# Side-chain changes in a nanobody modelled against a nuclear transport factor 2 family protein

A largely helical surface that mixes small alanines and larger nonpolar residues with charged and amide side chains poses a chemical problem: a binder must cover the nonpolar parts without depriving polar groups of partners. Here that surface belongs to a bacterial nuclear transport factor 2 family protein, and the binder is a nanobody. All structures and outcomes below are computed, and none rests on a binding measurement.

Target sequence: MPENNNPNEIQILKALSAAWDQTLASNDAEAIDRFMADDWAIVSEHGAMTKEKFLAMVASGDLTHETFKGEIISVRQYGEVAVLSGRVKNNGHYKSQPFSSDEWTTDVFVKRNGTWLCVHSHITAVKPA

Starting nanobody: EVQLVESGGGLVQPGGSLRLSCAASGFTLKVLLMSWVRQAPGKGLEWVSYITDDSDYINYADSVKGRFTISRDNSKNTLYLQMNSLRAEDTASYYCARLVIDPSLRFVWGQGTLVTVSS

Co-folded model of the target and the binder:
Amino acid sequence: MPENNNPNEIQILKALSAAWDQTLASNDAEAIDRFMADDWAIVSEHGAMTKEKFLAMVASGDLTHETFKGEIISVRQYGEVAVLSGRVKNNGHYKSQPFSSDEWTTDVFVKRNGTWLCVHSHITAVKPA
Amino acid sequence: EVQLVESGGGLVQPGGSLRLSCAASGFTLKVLLMSWVRQAPGKGLEWVSYITDDSDYINYADSVKGRFTISRDNSKNTLYLQMNSLRAEDTASYYCARLVIDPSLRFVWGQGTLVTVSS
């Protein structure tokens, strides 16, 4: 196939984000890991959390998601770096306490060795109307 | 290796319908997502629709919402695109693709099937 017959990188990134959401709702730490760079971290109003801590909470069952549904708002590509902005609604439990969230998200992907991996995520709560 | 073969394209009048199929063979890989992408003559690629493996996430391009429906039949290892209320603007080569783990994440692409919408 000529290169112009493949979807552009933006469509690949959208597909990766949708698949990652599916794995987050599955609570399968090994599958979730495949989308994340080793140095991934997430920042929220509660501070920063490393990939290692995040996946440990998933693996132990301290963090679970029952639903995790994202919508991509934009994808901006800057060479081998891409910034995905979106909105995620999710439900889950943290240490057996239920939560429900509606969040603006930013995910930064870097292409390393031909593979897009998320290196950083940032979430901000969606302000109620 | 996984191979994807699209079929069901052809010539159809505006307002008509077609059903595209994408059969997979050699399939032993974990599939995370399946999609339809199209390319109109002289244009770039446009994502049409995708469905995740568990069917929790289905999305459509705005240009086809309400007219096209993506679905799959796991017993036949086949992805479908039902296209209704076809317009001249839907004329394109239609490709299917699957996001798989083998051994890392990658897309597997089909060869495409031509849809021509013309009076």
């Amino acid at each position: 196939m000529p290169e112009n017959n493949n979807p552009n990188e933006i469509q690949i990134l959208k597909a990766l984000s949708a698949a990652w959401d599916q794995t987050l709702a599955s609570n399968d730490a090994e599958a979730i890991d495949r989308f994340m760079a080793d140095d991934w971290a997430i920042v929220s109003e509660h501070g920063a959390m490393t990939k290692e801590k995040f996946l440990a909470m998933v693996a132990s069952g301290d963090l679970t998601h029952e639903t995790f549904k994202g919508e991509i708002i934009s994808v901006r590509q800057y060479g081998e770096v891409a910034v995905l902005s979106g909105r995620v609604k999710n439900n889950g439990h943290y240490k057996s306490q239920p939560f429900s969230s509606d969040e603006w998200t930013t995910d930064v992907f870097v292409k390393r060795n031909g593979t897009w991996l998320c290196v950083h995520s940032h979430i901000t709560a969606v302000k109620p109307a | 290796e996984v191979q994807l073969v699209e079929s069901g394209g052809g010539l159809v009048q505006p307002g008509g319908s077609l059903r595209l199929s994408c059969a997979a063979s050699g399939f032993t890989l974990k599939v995370l997502l399946m999609s339809w992408v199209r390319q109109a003559p002289g244009k770039g690629l446009e994502w049409v629709s995708y469905i995740t493996d568990d069917s929790d996430y289905i999305n459509y391009a705005d240009s086809v919402k309400g007219r096209f429906t993506i679905s799959r039949d796991n017993s036949k290892n086949t992805l479908y695109l039902q296209m209704n209320s076809l317009r001249a603007e839907d004329t394109a080569s239609y490709y299917c693709a699957r996001l798989v783990i083998d051994p890392s994440l990658r897309f597997v692409w089909g060869q495409g099937t031509l849809v021509t919408v013309s009076s």

Numbering runs sequentially along each chain rather than by an antibody scheme. Every change is in the nanobody, and each candidate is built on and compared with the baseline, the best design up to that point.

## I101L

The change replaces I101 in CDR3 with its isomer leucine. The starting design has no reliable placement on the target, so the contacts of I101 are unknown. The candidate outperforms it in silico and becomes the baseline. L101 packs against target A31 and R34, perhaps because branching farther from the backbone fits this helical patch better.

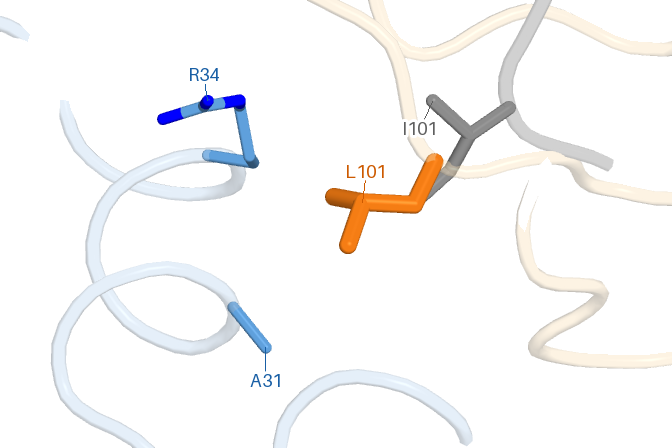
I101L beside target A31 and R34, with the old side chain in gray, the new one in orange and target residues in blue. In every panel, a dashed line is a polar contact in that particular model; the description keeps to bonds found in a majority of the models.

## Y50L/D54E

In CDR2, Y50 lies against target K14, A15 and A18, while D54 touches target Q22. Changing them to leucine and glutamate is predicted to weaken binding, and the baseline stands. The complex no longer has a dependable pose. Either the missing ring or the longer acid could be responsible.

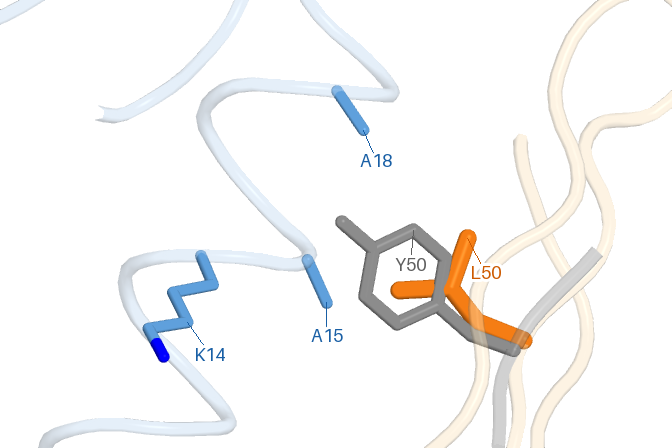
Y50L with target K14, A15 and A18.

## L99Y

L99 in CDR3 packs against the nonpolar target residues L16 and F35. With tyrosine here, the candidate is far inferior by the score and is dropped. No binding arrangement can be trusted, which suggests that this pocket cannot accommodate a larger ring with a polar tip.

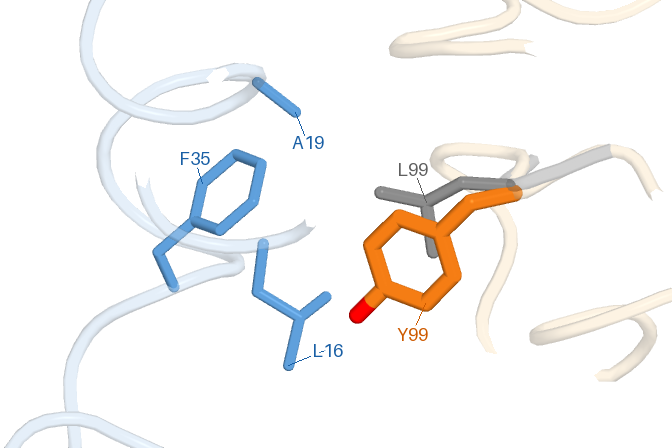
L99Y laid onto the baseline pose, with target L16, A19 and F35.

## L101Y

Tyrosine replaces the CDR3 leucine that rests on target A31 and R34. The candidate underperforms in silico, so L101 stays. The placement becomes uncertain. Since leucine also surpasses isoleucine, this position probably selects for a particular shape rather than for nonpolar bulk.

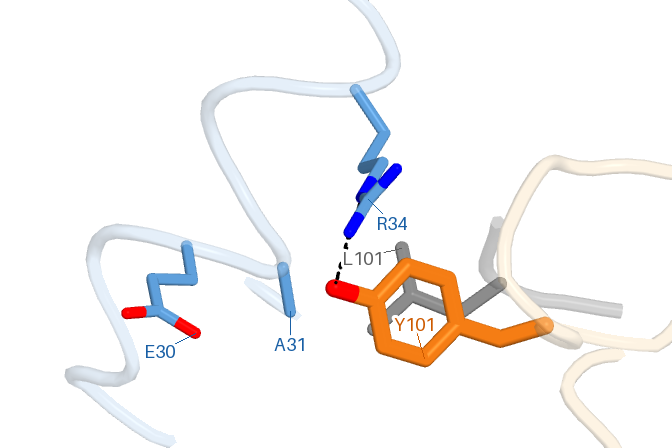
L101Y with target E30, A31 and R34.

## D53F

D53 in CDR2 only grazes target Q22. Substituting phenylalanine is predicted to stabilize the complex, and the change is carried forward. The F53 backbone hydrogen-bonds to target Q22, which also gains a hydrogen bond from binder T52 and packing from binder L32. Binder L101 takes over from L32 against target F35, while binder K30 loses its salt bridge to target D28 and binder Y57 leaves target K69. The ring has no clear contact of its own, so the benefit may come from reseating the loop or removing a charge.

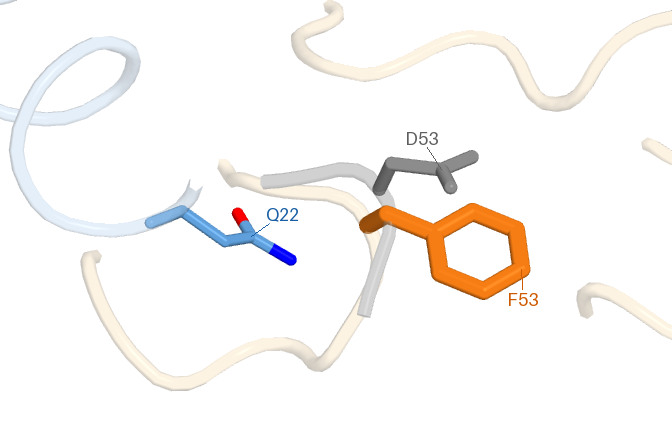
D53F next to target Q22.

## Y57H/D102G/R106E

Y57 in CDR2 packs on target A18, D21 and G70 and hydrogen-bonds to the target backbone at F68 and G70. In CDR3, D102 brushes target R34 and R106 has no lasting contact. The triple change is superior by the score and becomes the baseline.

H57 keeps only the contact with target A18, and E106 remains unengaged. The backbones of G102 and binder P103 now hydrogen-bond to target R34, an approach that glycine's flexibility may permit. Binder L32 returns from target Q22 to F35, and two polar links disappear: binder T52 to target Q22, and binder D56 to target K69. With so many contacts lost, the gain is not fully explained, and no single change can be credited.

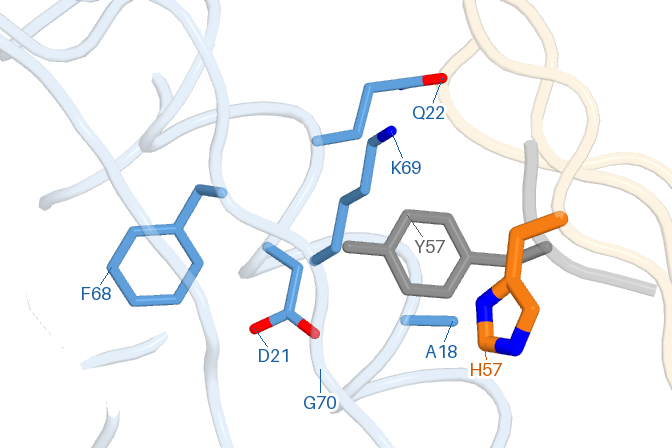
Y57H with target A18, D21, Q22, F68, K69 and G70.

## L33S/H57L/P103D

L33 in CDR1 covers target A15 and A19, H57 in CDR2 sits on target A18, and the P103 backbone in CDR3 bonds to target R34. Together the three changes are predicted to weaken binding severely, and none is kept. The model finds no convincing pose. A small polar serine would cover two alanines poorly, although the other changes may contribute.

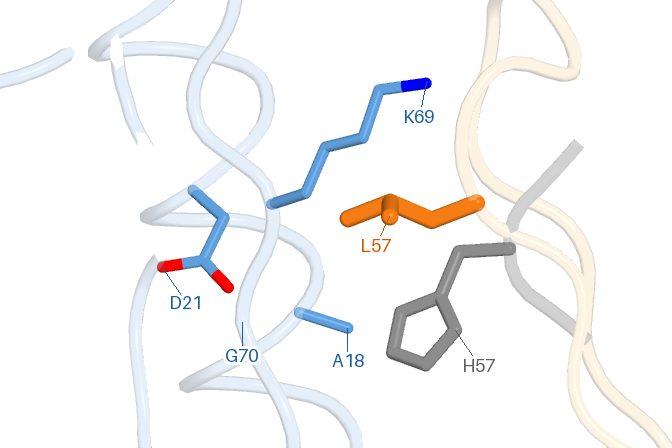
H57L with target A18, D21, K69 and G70.

## D54N/P103D

D54 in CDR2 packs against target Q22 and bonds to it through the backbone, while the P103 backbone in CDR3 bonds to target R34. This pair is inferior by the score, leaving the baseline in place. N54 and D103 retain all these contacts, so the contacts do not explain the decline. Losing proline's restraint on the loop is one possibility.

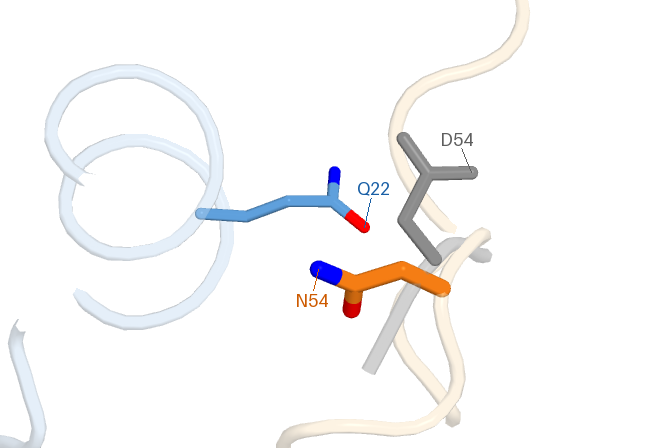
D54N next to target Q22.

## T52S/F53A

Both changes shrink CDR2 side chains: T52 packs on target A18, and F53 makes a backbone hydrogen bond to target Q22. The candidate underperforms by a wide margin in silico and is set aside. S52 shifts to target Q22, A53 has no stable contact, and binder L32 loses its backbone bond to target Q22. Binder L45 newly touches target P7. One or both of the larger side chains may hold the loops in position around the glutamine.

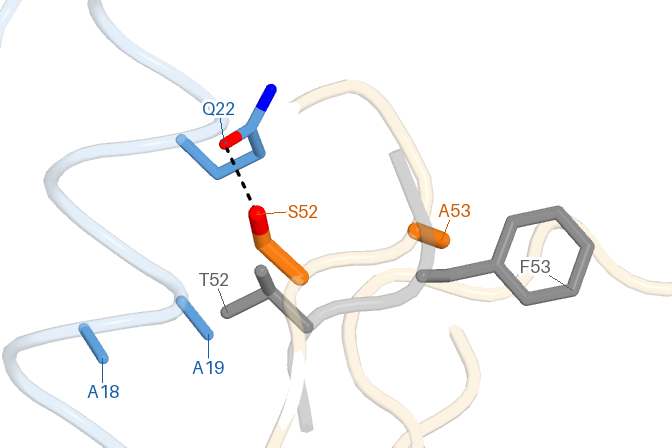
T52S/F53A with target A18, A19 and Q22.

## Y50R

In this baseline, Y50 in CDR2 packs on target K14, A15 and A18 and hydrogen-bonds to the K14 backbone. Arginine in its place is predicted to destabilize the complex greatly, so tyrosine remains. R50 bonds to target Q11 and still touches K14 and A15, but not A18. Binder H57 also leaves target A18 and framework W47 leaves target I12, although binder L32 gains target A19. A flexible cation beside a lysine is probably a poor substitute for a flat ring.

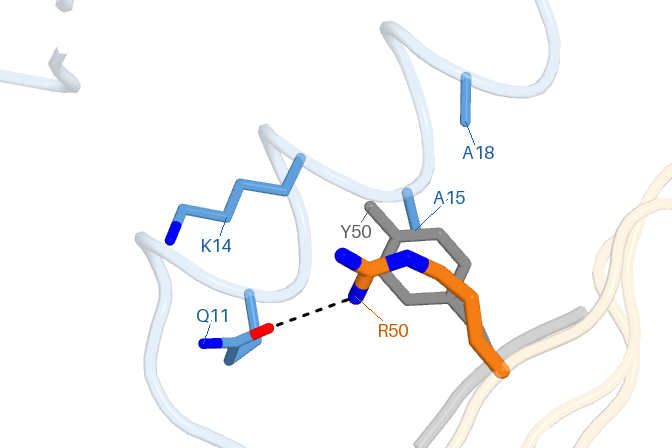
Y50R with target Q11, K14, A15 and A18.

## Y50H/S55Y

Histidine replaces Y50, which spans target K14, A15 and A18, and tyrosine replaces S55, whose backbone bonds to target Q22. By the score this CDR2 pair is much inferior, and it is discarded. H50 reaches only target A18, and Y55 packs on target Q22 and A25. Binder L32, T52 and H57 gain contacts with target A19, Q22 and G70, respectively, but binder W47 loses target I12 and binder P103 its bond to target R34. The smaller, more polar ring may cover too little of the helix, or Y55 may displace the binder.

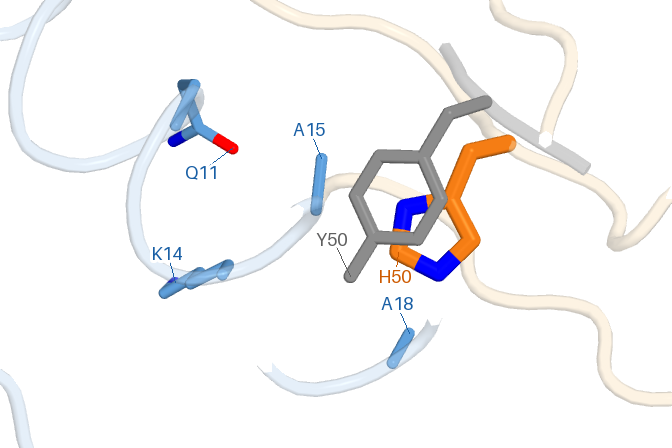
Y50H with target Q11, K14, A15 and A18.

## L32F

L32 in CDR1 packs on target T23 and F35 and bonds through its backbone to target Q22. Phenylalanine here is predicted to weaken binding sharply and is not adopted. No credible pose remains. As with tyrosine at binder positions 99 and 101, a rigid ring seems not to fit where leucine does.

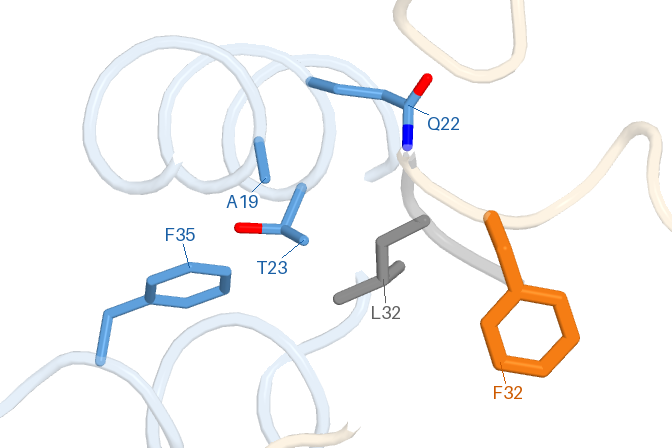
L32F laid onto the baseline pose, with target A19, Q22, T23 and F35.

## Y50L

Leucine is now the sole change, replacing the CDR2 tyrosine that contacts target K14, A15 and A18. The candidate heavily underperforms in silico, and the baseline holds. L50 keeps both alanines but loses the packing and hydrogen bond to target K14. Binder T52 also leaves target A18, and binder D54 loses its bond to target Q22. Nonpolar character alone appears insufficient without the reach of a ring.

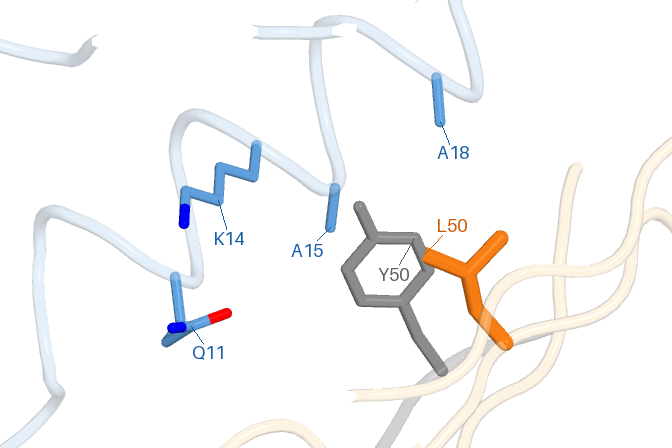
Y50L with target Q11, K14, A15 and A18.

## S104N

S104 in CDR3 makes only glancing contact with target R34. Asparagine leaves the candidate about level by the score, so serine is retained. N104 has no persistent contact, consistent with a peripheral position that tolerates either small polar residue.

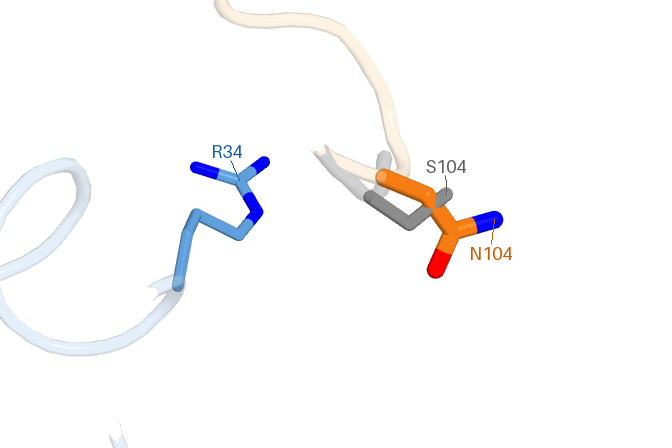
S104N near target R34.

## Y50A/D54N/G102V

These changes affect Y50 on target K14, A15 and A18, D54 on target Q22, and G102, whose backbone bonds to target R34. The combination is predicted to destabilize the complex drastically and is rejected. Its placement cannot be resolved. Alanine removes the CDR2 ring and valine restricts the CDR3 backbone, both plausible costs, but the three effects cannot be separated.

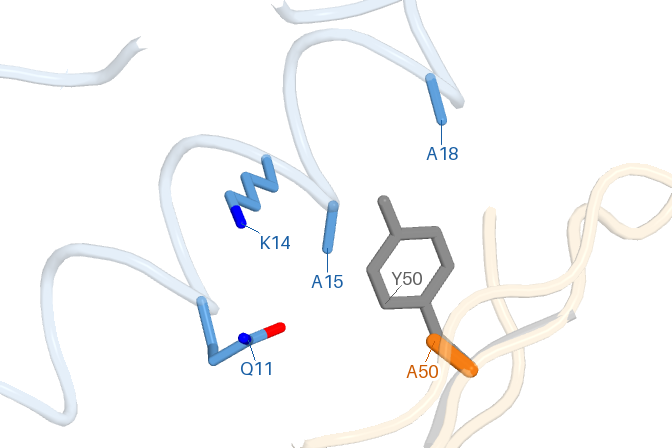
Y50A laid onto the baseline pose, with target Q11, K14, A15 and A18.

## S55G/F107W

The backbone of S55 in CDR2 bonds to target Q22, whereas F107 in CDR3 has no consistent target contact. Glycine and tryptophan together outperform the baseline in silico, and both are carried forward. G55 loses the bond, W107 just reaches target A15, and binder L32 leaves target T23. These contacts explain little, though a more flexible turn or the larger indole could help.

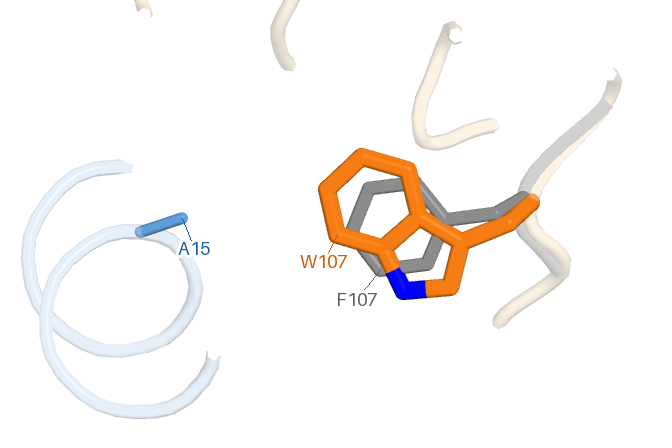
F107W near target A15.

## N59D

N59 in CDR2 lightly touches target Q11. With aspartate, predicted binding is essentially unchanged, and the baseline stays. D59 skims target Q11 and K14 without forming a salt bridge, so the opposite charges may be too loosely paired to matter.

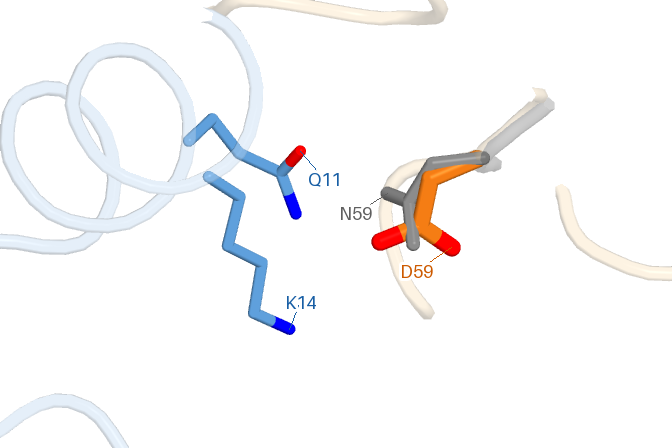
N59D with target Q11 and K14.

## Y50F/D56N

In CDR2, Y50 packs on target K14, A15 and A18 and bonds to the K14 backbone, while D56 barely meets target K69. The pair of changes is predicted to strengthen binding and is kept. F50 preserves all three packing contacts without the hydrogen bond, and N56 stays marginal to target K69. Either change could supply the gain, but the results at position 50 suggest that the six-membered ring matters and the hydroxyl is dispensable.

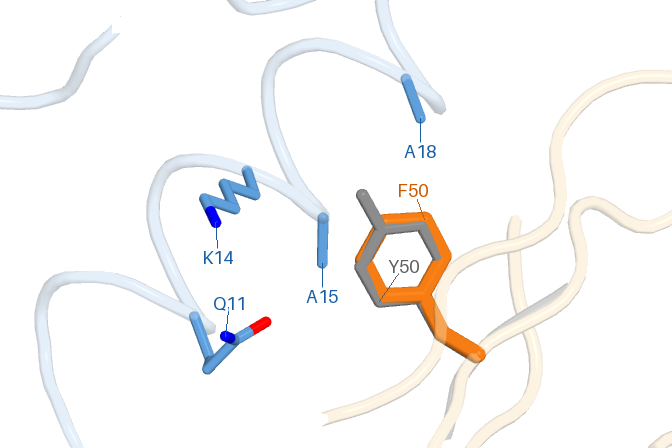
Y50F with target Q11, K14, A15 and A18.

## The resulting design

The best design overall carries Y50F/D53F/S55G/D56N/Y57H/I101L/D102G/R106E/F107W. It is far superior to the start by the score, and its interface is predicted with confidence.

Final nanobody: EVQLVESGGGLVQPGGSLRLSCAASGFTLKVLLMSWVRQAPGKGLEWVSFITFDGNHINYADSVKGRFTISRDNSKNTLYLQMNSLRAEDTASYYCARLVLGPSLEWVWGQGTLVTVSS

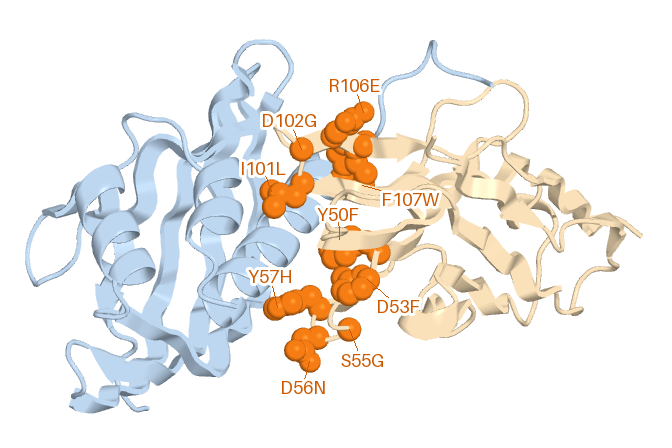
The whole final complex, with the target in pale blue, the binder in pale orange and side chains that differ from the start as orange spheres.

## What the predictions favor on this target

The predictions favor nonpolar coverage of the target helix that carries A15, A18 and A19. Binder F50 spans target K14, A15 and A18, supported by binder L33 on A15 and A19, T52 and H57 on A18, W107 on A15, and framework W47 on Q11 and I12. Position 50 does best with phenylalanine or tyrosine, while leucine and arginine each fare much worse.

Around target L16, A31, R34 and F35, the modelled interface relies on binder leucines 32, 99, 101 and 105. Aromatic replacements are disfavored at the first three, and position 105 is untested.

Polar contacts come mainly from the binder's backbone, with L32, F53 and D54 bonding to target Q22, and G102 and P103 to target R34. Binder K30 adds a salt bridge to target D28. The models favor phenylalanine over aspartate at position 53 and disfavor shrinking positions 52 and 53 together, and every candidate that replaces G102 or P103 declines, though always alongside other changes. Conservative polar swaps at the peripheral binder positions 59 and 104 make little predicted difference.